The starting design was a nanobody against a streptococcal RusA family crossover junction endodeoxyribonuclease, and it lay across a target helix and the neighbouring loops.

Target: MKLTLNIEPKPQSRPRLAVVRGRASAYEKNDMRLWRRQCALLVRNQWKGKKHDAALKVKATFYIKPTKQLLNTKYKRPMLEAETIPVATLPDTDNYIKSLFDSISDAGCVWTDDGRVSEIWAKKVYSLNPRIEVEIEELHE

Starting nanobody: DVQLVESGGGLVQPGGSLRLSCAASESIFRANAMAWYRQGPGEQRELVAVIDSNGAIGYADSVKGRFTISRDNAKNMVYLLMSNLRPEDTAVYYCNRNAHNPWGQGTQVTVSS

Folding the sequences together gives this model.
Amino acid sequence: MKLTLNIEPKPQSRPRLAVVRGRASAYEKNDMRLWRRQCALLVRNQWKGKKHDAALKVKATFYIKPTKQLLNTKYKRPMLEAETIPVATLPDTDNYIKSLFDSISDAGCVWTDDGRVSEIWAKKVYSLNPRIEVEIEELHE
Amino acid sequence: DVQLVESGGGLVQPGGSLRLSCAASESIFRANAMAWYRQGPGEQRELVAVIDSNGAIGYADSVKGRFTISRDNAKNMVYLLMSNLRPEDTAVYYCNRNAHNPWGQGTQVTVSS
């Protein structure tokens, strides 16, 4: 089954910020929590399949907002529009996978837990239309 | 230069209705999921409803069936129609994309008998 989540991809937050009046640290955690909840609600609303309890394959494409420099590079615009320019900078692709999988788990309707995922194919590319496309299918014997 | 402006809050009796509005700049609104959040006294901000750029909707369980989110992409507006309001819905309500800085000032909703 294929989902299109029209939400800007957000990578799992990694650093525990230095404790400077706690405010900055609490704020970043809140943004991550709210993003995962928001993504989970979109998944729950769109998912029409069964809750999987079998081994799974996941294909995920993270469509990342282009940098200002890329937006200003006219000769790359056709490739940007075709969504063929790979993202080869931080944040790491595994942080995007982590936040997506946590959101799918929180939705509660897709899989028993993410431990069912035996195969993952993922990429991140620049796009003028930031979103997540994810395809989930059972692996059959 | 207006980024996010929430409006439509007020004091209402239990069972009443309010309609919240959010004006967002195009840079915030373009191709983004938009959402309403709320924060009660001494509480963390929580997600109320989300609507993506294609109109797909999700609701928190506490408001499902009572609240309706909608958007007008031509006007860069998001709305929250709140019906059958309860005292526990008392909060400052915020709109945003993806829970990102900056936030607007919010609009206060108070449900009191």
């Amino acid at each position: 089954m294929k989902l299109t989540l029209n939400i800007e991809p957000k990578p799992q937050s990694r650093p525990r910020l230095a404790v400077v009046r706690g405010r900055a640290s609490a704020y970043e955690k809140n943004d991550m929590r709210l993003w995962r909840r928001q993504c989970a609600l979109l998944v729950r609303n769109q998912w029409k399949g069964k809750k999987h309890d079998a081994a799974l394959k996941v294909k995920a494409t993270f469509y990342i907002k282009p940098t200002k420099q890329l937006l200003n590079t006219k000769y790359k615009r056709p490739m940007l529009e075709a969504e063929t320019i790979p993202v080869a900078t931080l944040p790491d692709t595994d942080n995007y996978i982590k936040s997506l999988f946590d959101s799918i788990s929180d939705a509660g309707c897709v899989w028993t837990d993410d431990g069912r995922v035996s195969e993952i194919w993922a990429k991140k590319v620049y796009s003028l239309n930031p979103r997540i496309e994810v395809e989930i299918e059972e692996l059959h014997e | 230069d207006v980024q996010l402006v929430e409006s439509g809050g007020g004091l209402v009796q239990p069972g009443g209705s309010l309609r919240l509005s959010c004006a967002a700049s195009e840079s915030i609104f373009r191709a983004n999921a938009m959402a309403w959040y709320r924060q009660g006294p001494g509480e963390q901000r929580e997600l109320v409803a989300v609507i993506d750029s294609n109109g797909a909707i999700g609701y928190a369980d506490s408001v499902k069936g009572r609240f309706t989110i909608s958007r007008d992409n031509a006007k860069n507006m998001v709305y929250l129609l709140m019906s059958n309001l309860r005292p526990e819905d008392t909060a400052v309500y915020y709109c945003n994309r993806n829970a990102h800085n900056p936030w607007g000032q919010g609009t206060q909703v108070t449900v009191s008998s």

Residues are numbered sequentially along each chain, not by an antibody scheme. All structures were computed rather than measured, and each substitution's effect was inferred from how a prediction model rated the interface.

The binder's framework residues Tyr37, Arg45, Leu47 and Trp103, with Val50 of CDR2, covered the target helix from Arg33 to Leu42. CDR1 reached the target's loops at Asn6, Ile7 and Leu128, while CDR3 met target Glu8, Leu34 and Trp35.

## Round 1: positions 35 and 58

The binder received p.Ala35Thr in CDR1 and p.Gly58Asn in CDR2, where the old residues had only brushed target Gln38 and Leu41, respectively. The pair was predicted to be strongly deleterious. No reliable pose emerged, and neither substitution could be blamed individually.

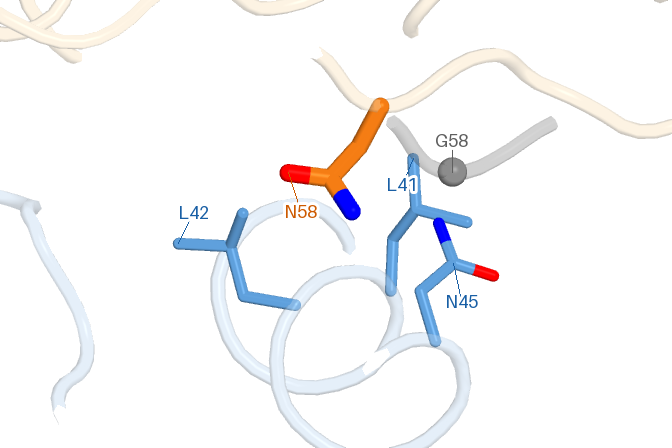
The p.Gly58Asn site with target Leu41, Leu42 and Asn45, showing the old side chain in gray, the new in orange and target residues in blue. Only one of the repeated predictions is pictured each time, with dashes for its possible hydrogen bonds; a bond that most other predictions lack is treated as absent in the text.

## Round 2: positions 33, 58 and 98

Next came p.Ala33Leu, p.Gly58Leu and p.Asn98Gly. Ala33 had shared a backbone hydrogen bond with target Asn6 and rested on Ile7, Gly58 had skimmed target Leu41, and Asn98 in CDR3 had leaned on target Glu8 and Trp35. This variant scored above the start and became the running best.

The binder's Leu33 and Leu58 packed against target Leu42 and Leu41, respectively, while Gly98 only grazed target Trp35 and Gln38. Binder Glu46 gained a salt bridge to target Arg33, and Ala99 a backbone hydrogen bond to target Lys10, although Leu47 and Val50 lost some packing. Covering the helix's leucines plausibly helped, but no substitution was tested alone.

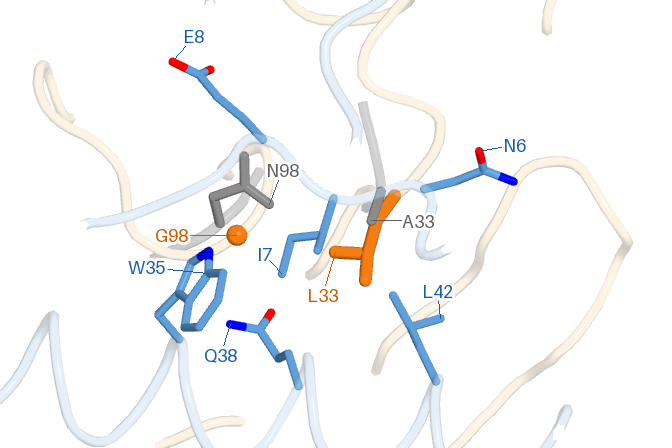
The p.Ala33Leu and p.Asn98Gly sites with target Asn6, Ile7, Glu8, Trp35, Gln38 and Leu42.

## Round 3: positions 31, 33 and 35

CDR1 took p.Ala31Val, p.Leu33Phe and p.Ala35Val. The alanines had lightly touched target Asn6 and Gln38, and Leu33 had packed on target Leu42. The result was a far poorer predicted binder than the running best, with no dependable pose. Every side chain grew, so crowding was one possible cause.

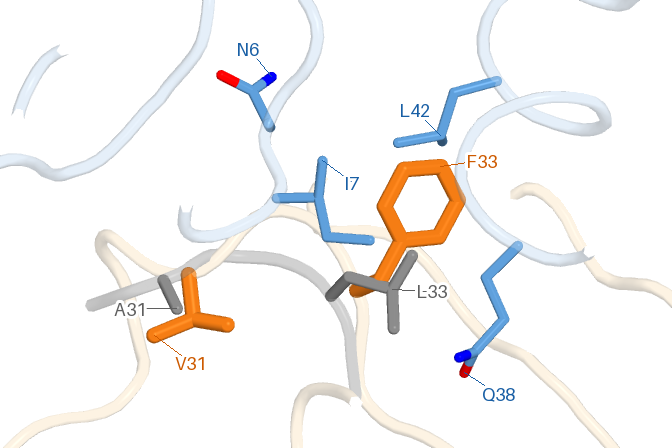
The p.Leu33Phe and p.Ala31Val sites, laid onto the earlier pose, with target Asn6, Ile7, Gln38 and Leu42.

## Round 4: position 52

In CDR2, p.Asp52Gln replaced a residue now in marginal contact with target Leu42. It was predicted to be neutral and was not kept. Gln52 hydrogen-bonded to target Asn6, but such a bond may merely replace one with water.

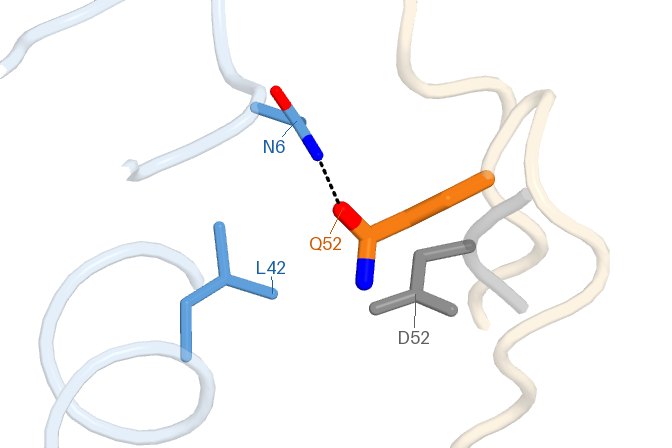
The p.Asp52Gln site with target Asn6 and Leu42.

## Round 5: positions 33, 56 and 98

This round combined p.Leu33Phe, p.Ala56Ser and p.Gly98Thr. Leu33 had sat against target Leu42, with Ala56 just reaching target Asn45 and Gly98 target Trp35 and Gln38. Together they were predicted to be severely damaging, leaving the pose uncertain. Phe33 had now appeared in two such variants, though never alone.

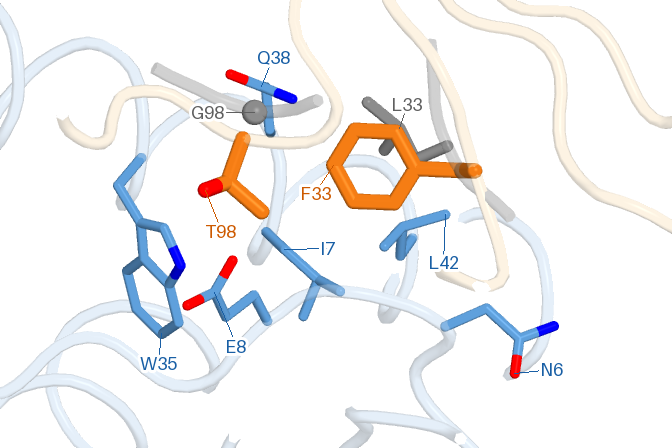
The p.Leu33Phe and p.Gly98Thr sites with target Asn6, Ile7, Glu8, Trp35, Gln38 and Leu42.

## Round 6: position 98

On its own, p.Gly98Leu added a side chain where glycine had grazed target Trp35 and Gln38. It scored far below the running best, and no convincing pose formed. Asparagine had fitted here beside the original Ala33, so perhaps the arrangement with Leu33 left less room or needed glycine's backbone flexibility.

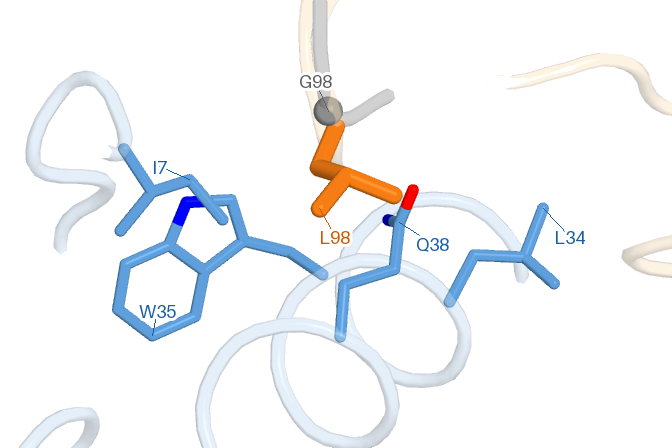
The p.Gly98Leu site, laid onto the earlier pose, with target Ile7, Leu34, Trp35 and Gln38.

## Round 7: position 100

The substitution p.His100Tyr altered a CDR3 residue that had hydrogen-bonded to the backbone of target Glu8 and packed on Glu8, Lys10 and Trp35. It was predicted to be deleterious. Tyr100 kept those contacts and added bonds to the backbone of target Pro9 and Lys10, but binder Ala99 lost its bond to Lys10. The larger ring may have nudged CDR3 out of place.

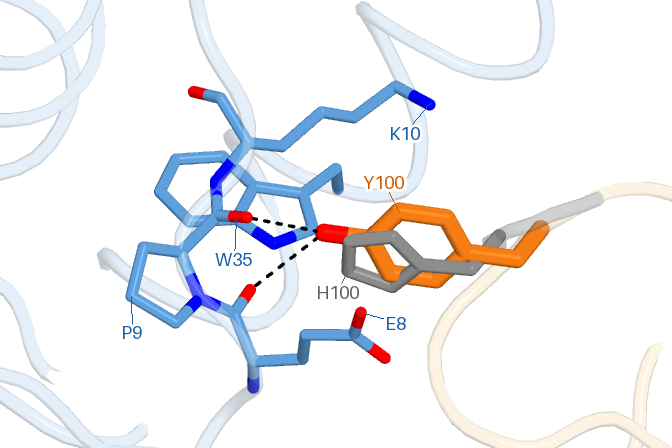
The p.His100Tyr site with target Glu8, Pro9, Lys10 and Trp35.

## Round 8: positions 58 and 98

Here p.Leu58Val accompanied p.Gly98Leu. Leu58 had covered target Leu41, and Gly98 had skimmed target Trp35 and Gln38. The variant was a much poorer predicted binder and lacked a trustworthy pose. Leu98 alone had done the same, so little could be learned about Val58.

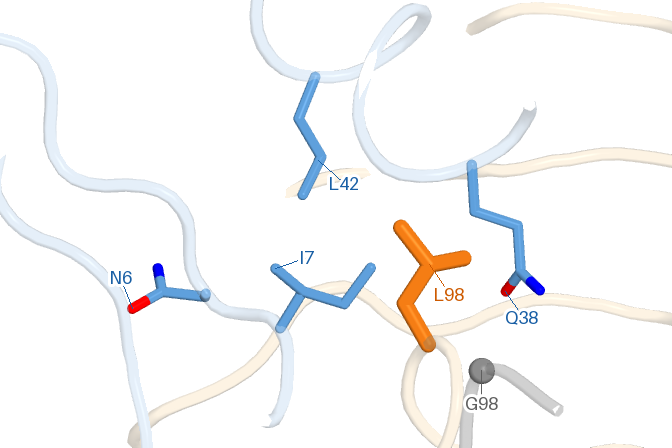
The p.Gly98Leu site with target Asn6, Ile7, Gln38 and Leu42.

## Round 9: positions 30, 35 and 98

The binder took p.Arg30Thr, p.Ala35Tyr and p.Gly98Asp. Arg30 in CDR1 had no lasting target contact in this comparison, while Ala35 and Gly98 lay just within reach of target Gln38. The combination was predicted to be highly damaging, and no pose was well supported. Added bulk near target Gln38 was a plausible cause, though not isolated.

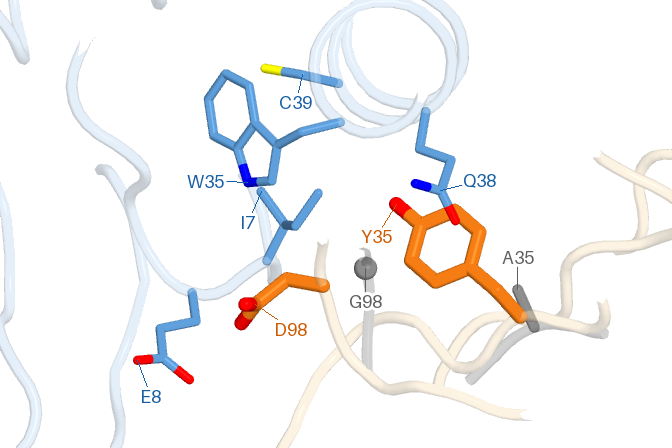
The p.Gly98Asp and p.Ala35Tyr sites, laid onto the earlier pose, with target Ile7, Glu8, Trp35, Gln38 and Cys39.

## Round 10: positions 57 and 100

With p.Ile57Ala and p.His100Ser, two side chains shrank. Ile57 in CDR2 had made no persistent contact, whereas His100 had engaged target Glu8, Lys10 and Trp35. The pair scored far below the running best. Neither new residue held on to the target, making the loss of the histidine's contacts the likelier explanation.

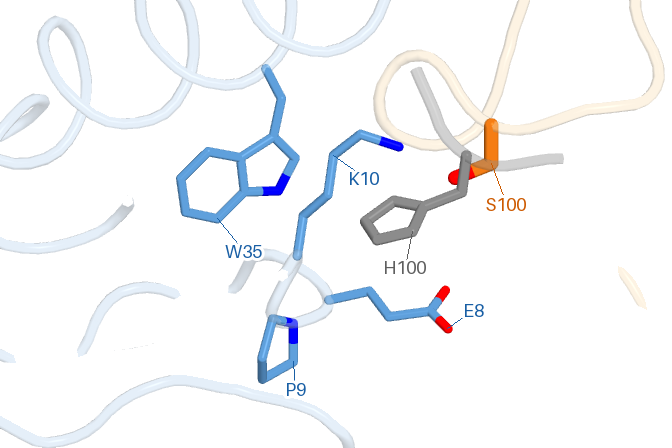
The p.His100Ser site with target Glu8, Pro9, Lys10 and Trp35.

## Round 11: position 100

Next, p.His100Lys put a flexible cation in place of the ring that had met target Glu8, Lys10 and Trp35. It was predicted to be strongly deleterious. Lys100 packed on target Glu8 and formed a salt bridge with it, but the histidine's other contacts vanished, as did binder Ala99's bond to target Lys10. Charge pairing apparently could not replace the ring's fit.

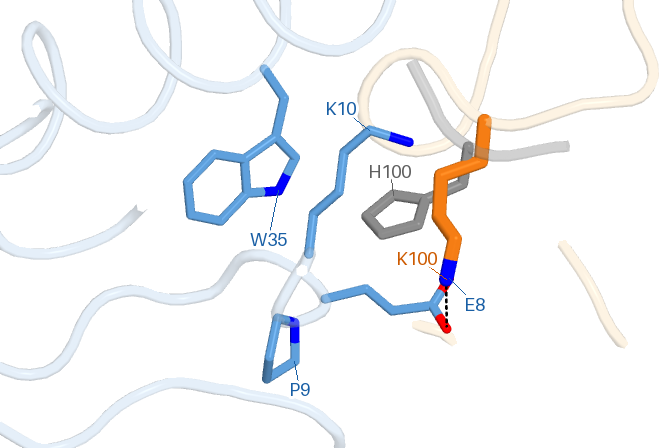
The p.His100Lys site with target Glu8, Pro9, Lys10 and Trp35.

## Round 12: position 50

In CDR2, p.Val50Phe enlarged a residue that by now scarcely reached target Gln38. Predicted to be advantageous, it became the running best. Phe50 spread across target Gln38, Leu41 and Leu42, and binder Arg97 gained packing on target Glu8. The aromatic ring probably filled a gap over the helix's hydrophobic face.

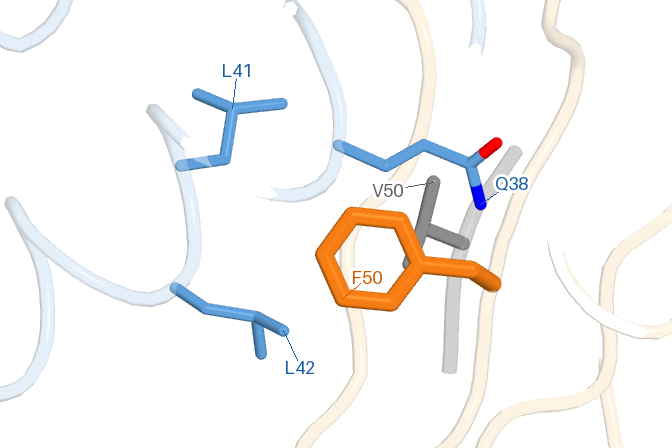
The p.Val50Phe site with target Gln38, Leu41 and Leu42.

## Round 13: positions 30 and 58

This round paired p.Arg30Tyr with p.Leu58Asn. In the running best, Arg30 had hydrogen-bonded to the backbone of target Leu128, and Leu58 had rested on target Leu41. The variant was a better predicted binder and was carried forward.

Tyr30 made no stable contact and Asn58 only brushed target Leu41, so their own contacts did not explain the gain. The interface may have settled differently, since binder Leu33 now packed on target Gln38 and the Gly98 backbone hydrogen-bonded to it. Asn58's acceptance also cast suspicion on Thr35 in round 1, although the background differed.

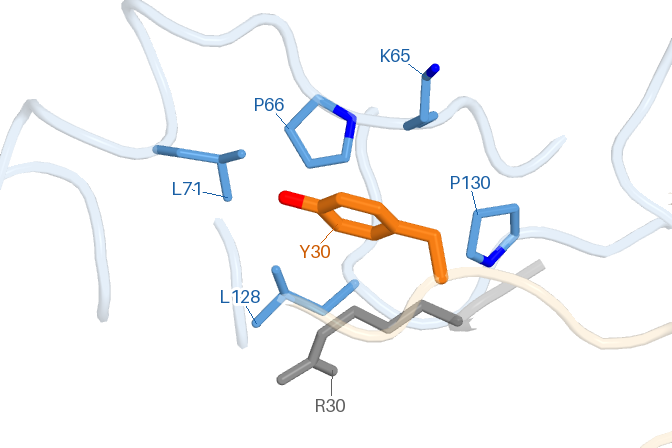
The p.Arg30Tyr site with target Lys65, Pro66, Leu71, Leu128 and Pro130.

## Round 14: positions 29, 33 and 99

The substitutions were p.Phe29Leu, p.Leu33Val and p.Ala99Lys. Phe29 in CDR1 had grazed target Leu128, and Leu33 had contacted target Asn6, Ile7, Gln38 and Leu42. Ala99 had bonded to target Lys10 and packed on Asp31 and Leu34. The set was predicted to be very damaging, with no credible pose. Shortening residue 33 or forcing lysine into a snug site could each have contributed.

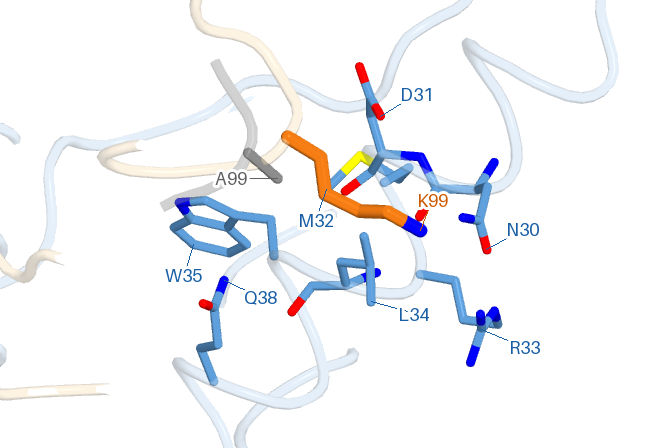
The p.Ala99Lys site, laid onto the earlier pose, with target Asn30, Asp31, Arg33, Leu34 and Trp35.

## Round 15: positions 30 and 100

Both p.Tyr30Gly and p.His100Gly removed rings. Tyr30 had lacked a regular partner, while His100 had held target Glu8 and Lys10. The variant scored far below the running best. Neither glycine made steady contact, and binder Leu33 lost its bond to target Asn6 and its packing on Gln38. Losing His100 probably mattered most, though a looser CDR1 could have contributed.

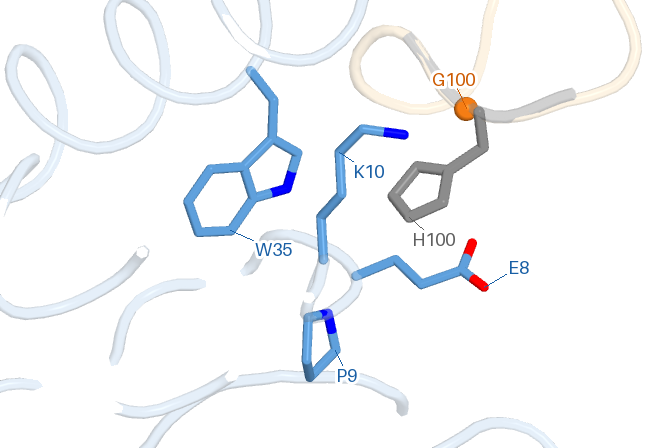
The p.His100Gly site with target Glu8, Pro9, Lys10 and Trp35.

## What the predictions favor

The best design overall came from round 13 and carried p.Arg30Tyr, p.Ala33Leu, p.Val50Phe, p.Gly58Asn and p.Asn98Gly. It was a far better predicted binder than the start, with a confidently modelled interface.

Final nanobody: DVQLVESGGGLVQPGGSLRLSCAASESIFYANLMAWYRQGPGEQRELVAFIDSNGAINYADSVKGRFTISRDNAKNMVYLLMSNLRPEDTAVYYCNRGAHNPWGQGTQVTVSS

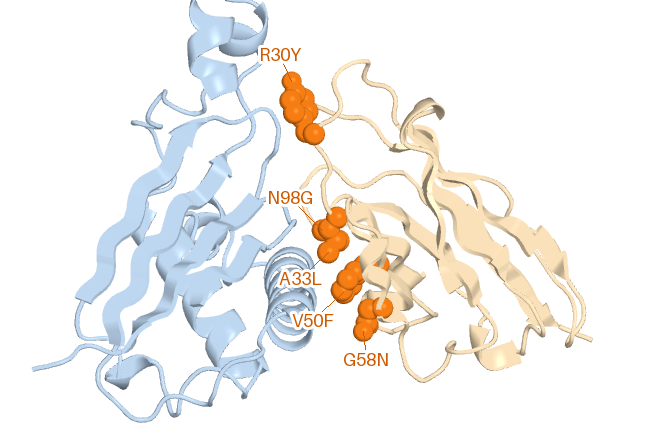
The final complex, with the target in pale blue, the binder in pale orange and side chains differing from the start as orange spheres.

The predictions favor hydrophobic cover over target Gln38, Leu41 and Leu42, supplied by an aromatic ring at binder position 50 and leucine at 33. Only Phe50's benefit was isolated. Along the target's Glu8 to Lys10 loop, they favor histidine at binder position 100, with Ala99 and Gly98 keeping the CDR3 backbone close enough to hydrogen-bond to the target.

The binder's framework also carried the modelled interface, although it was never varied. Its Tyr37 and Leu47 packed on the helix, and its Arg45 and Glu46 formed salt bridges with target Asp31 and Arg33. Binder positions 30, 52 and 58 appeared more permissive.

The predictions argue against replacing binder His100 or adding bulk at 98 and, less certainly, against enlarging Ala35 or Ala99 or resizing Leu33. An extra hydrogen bond or salt bridge was not, by itself, enough to improve predicted binding.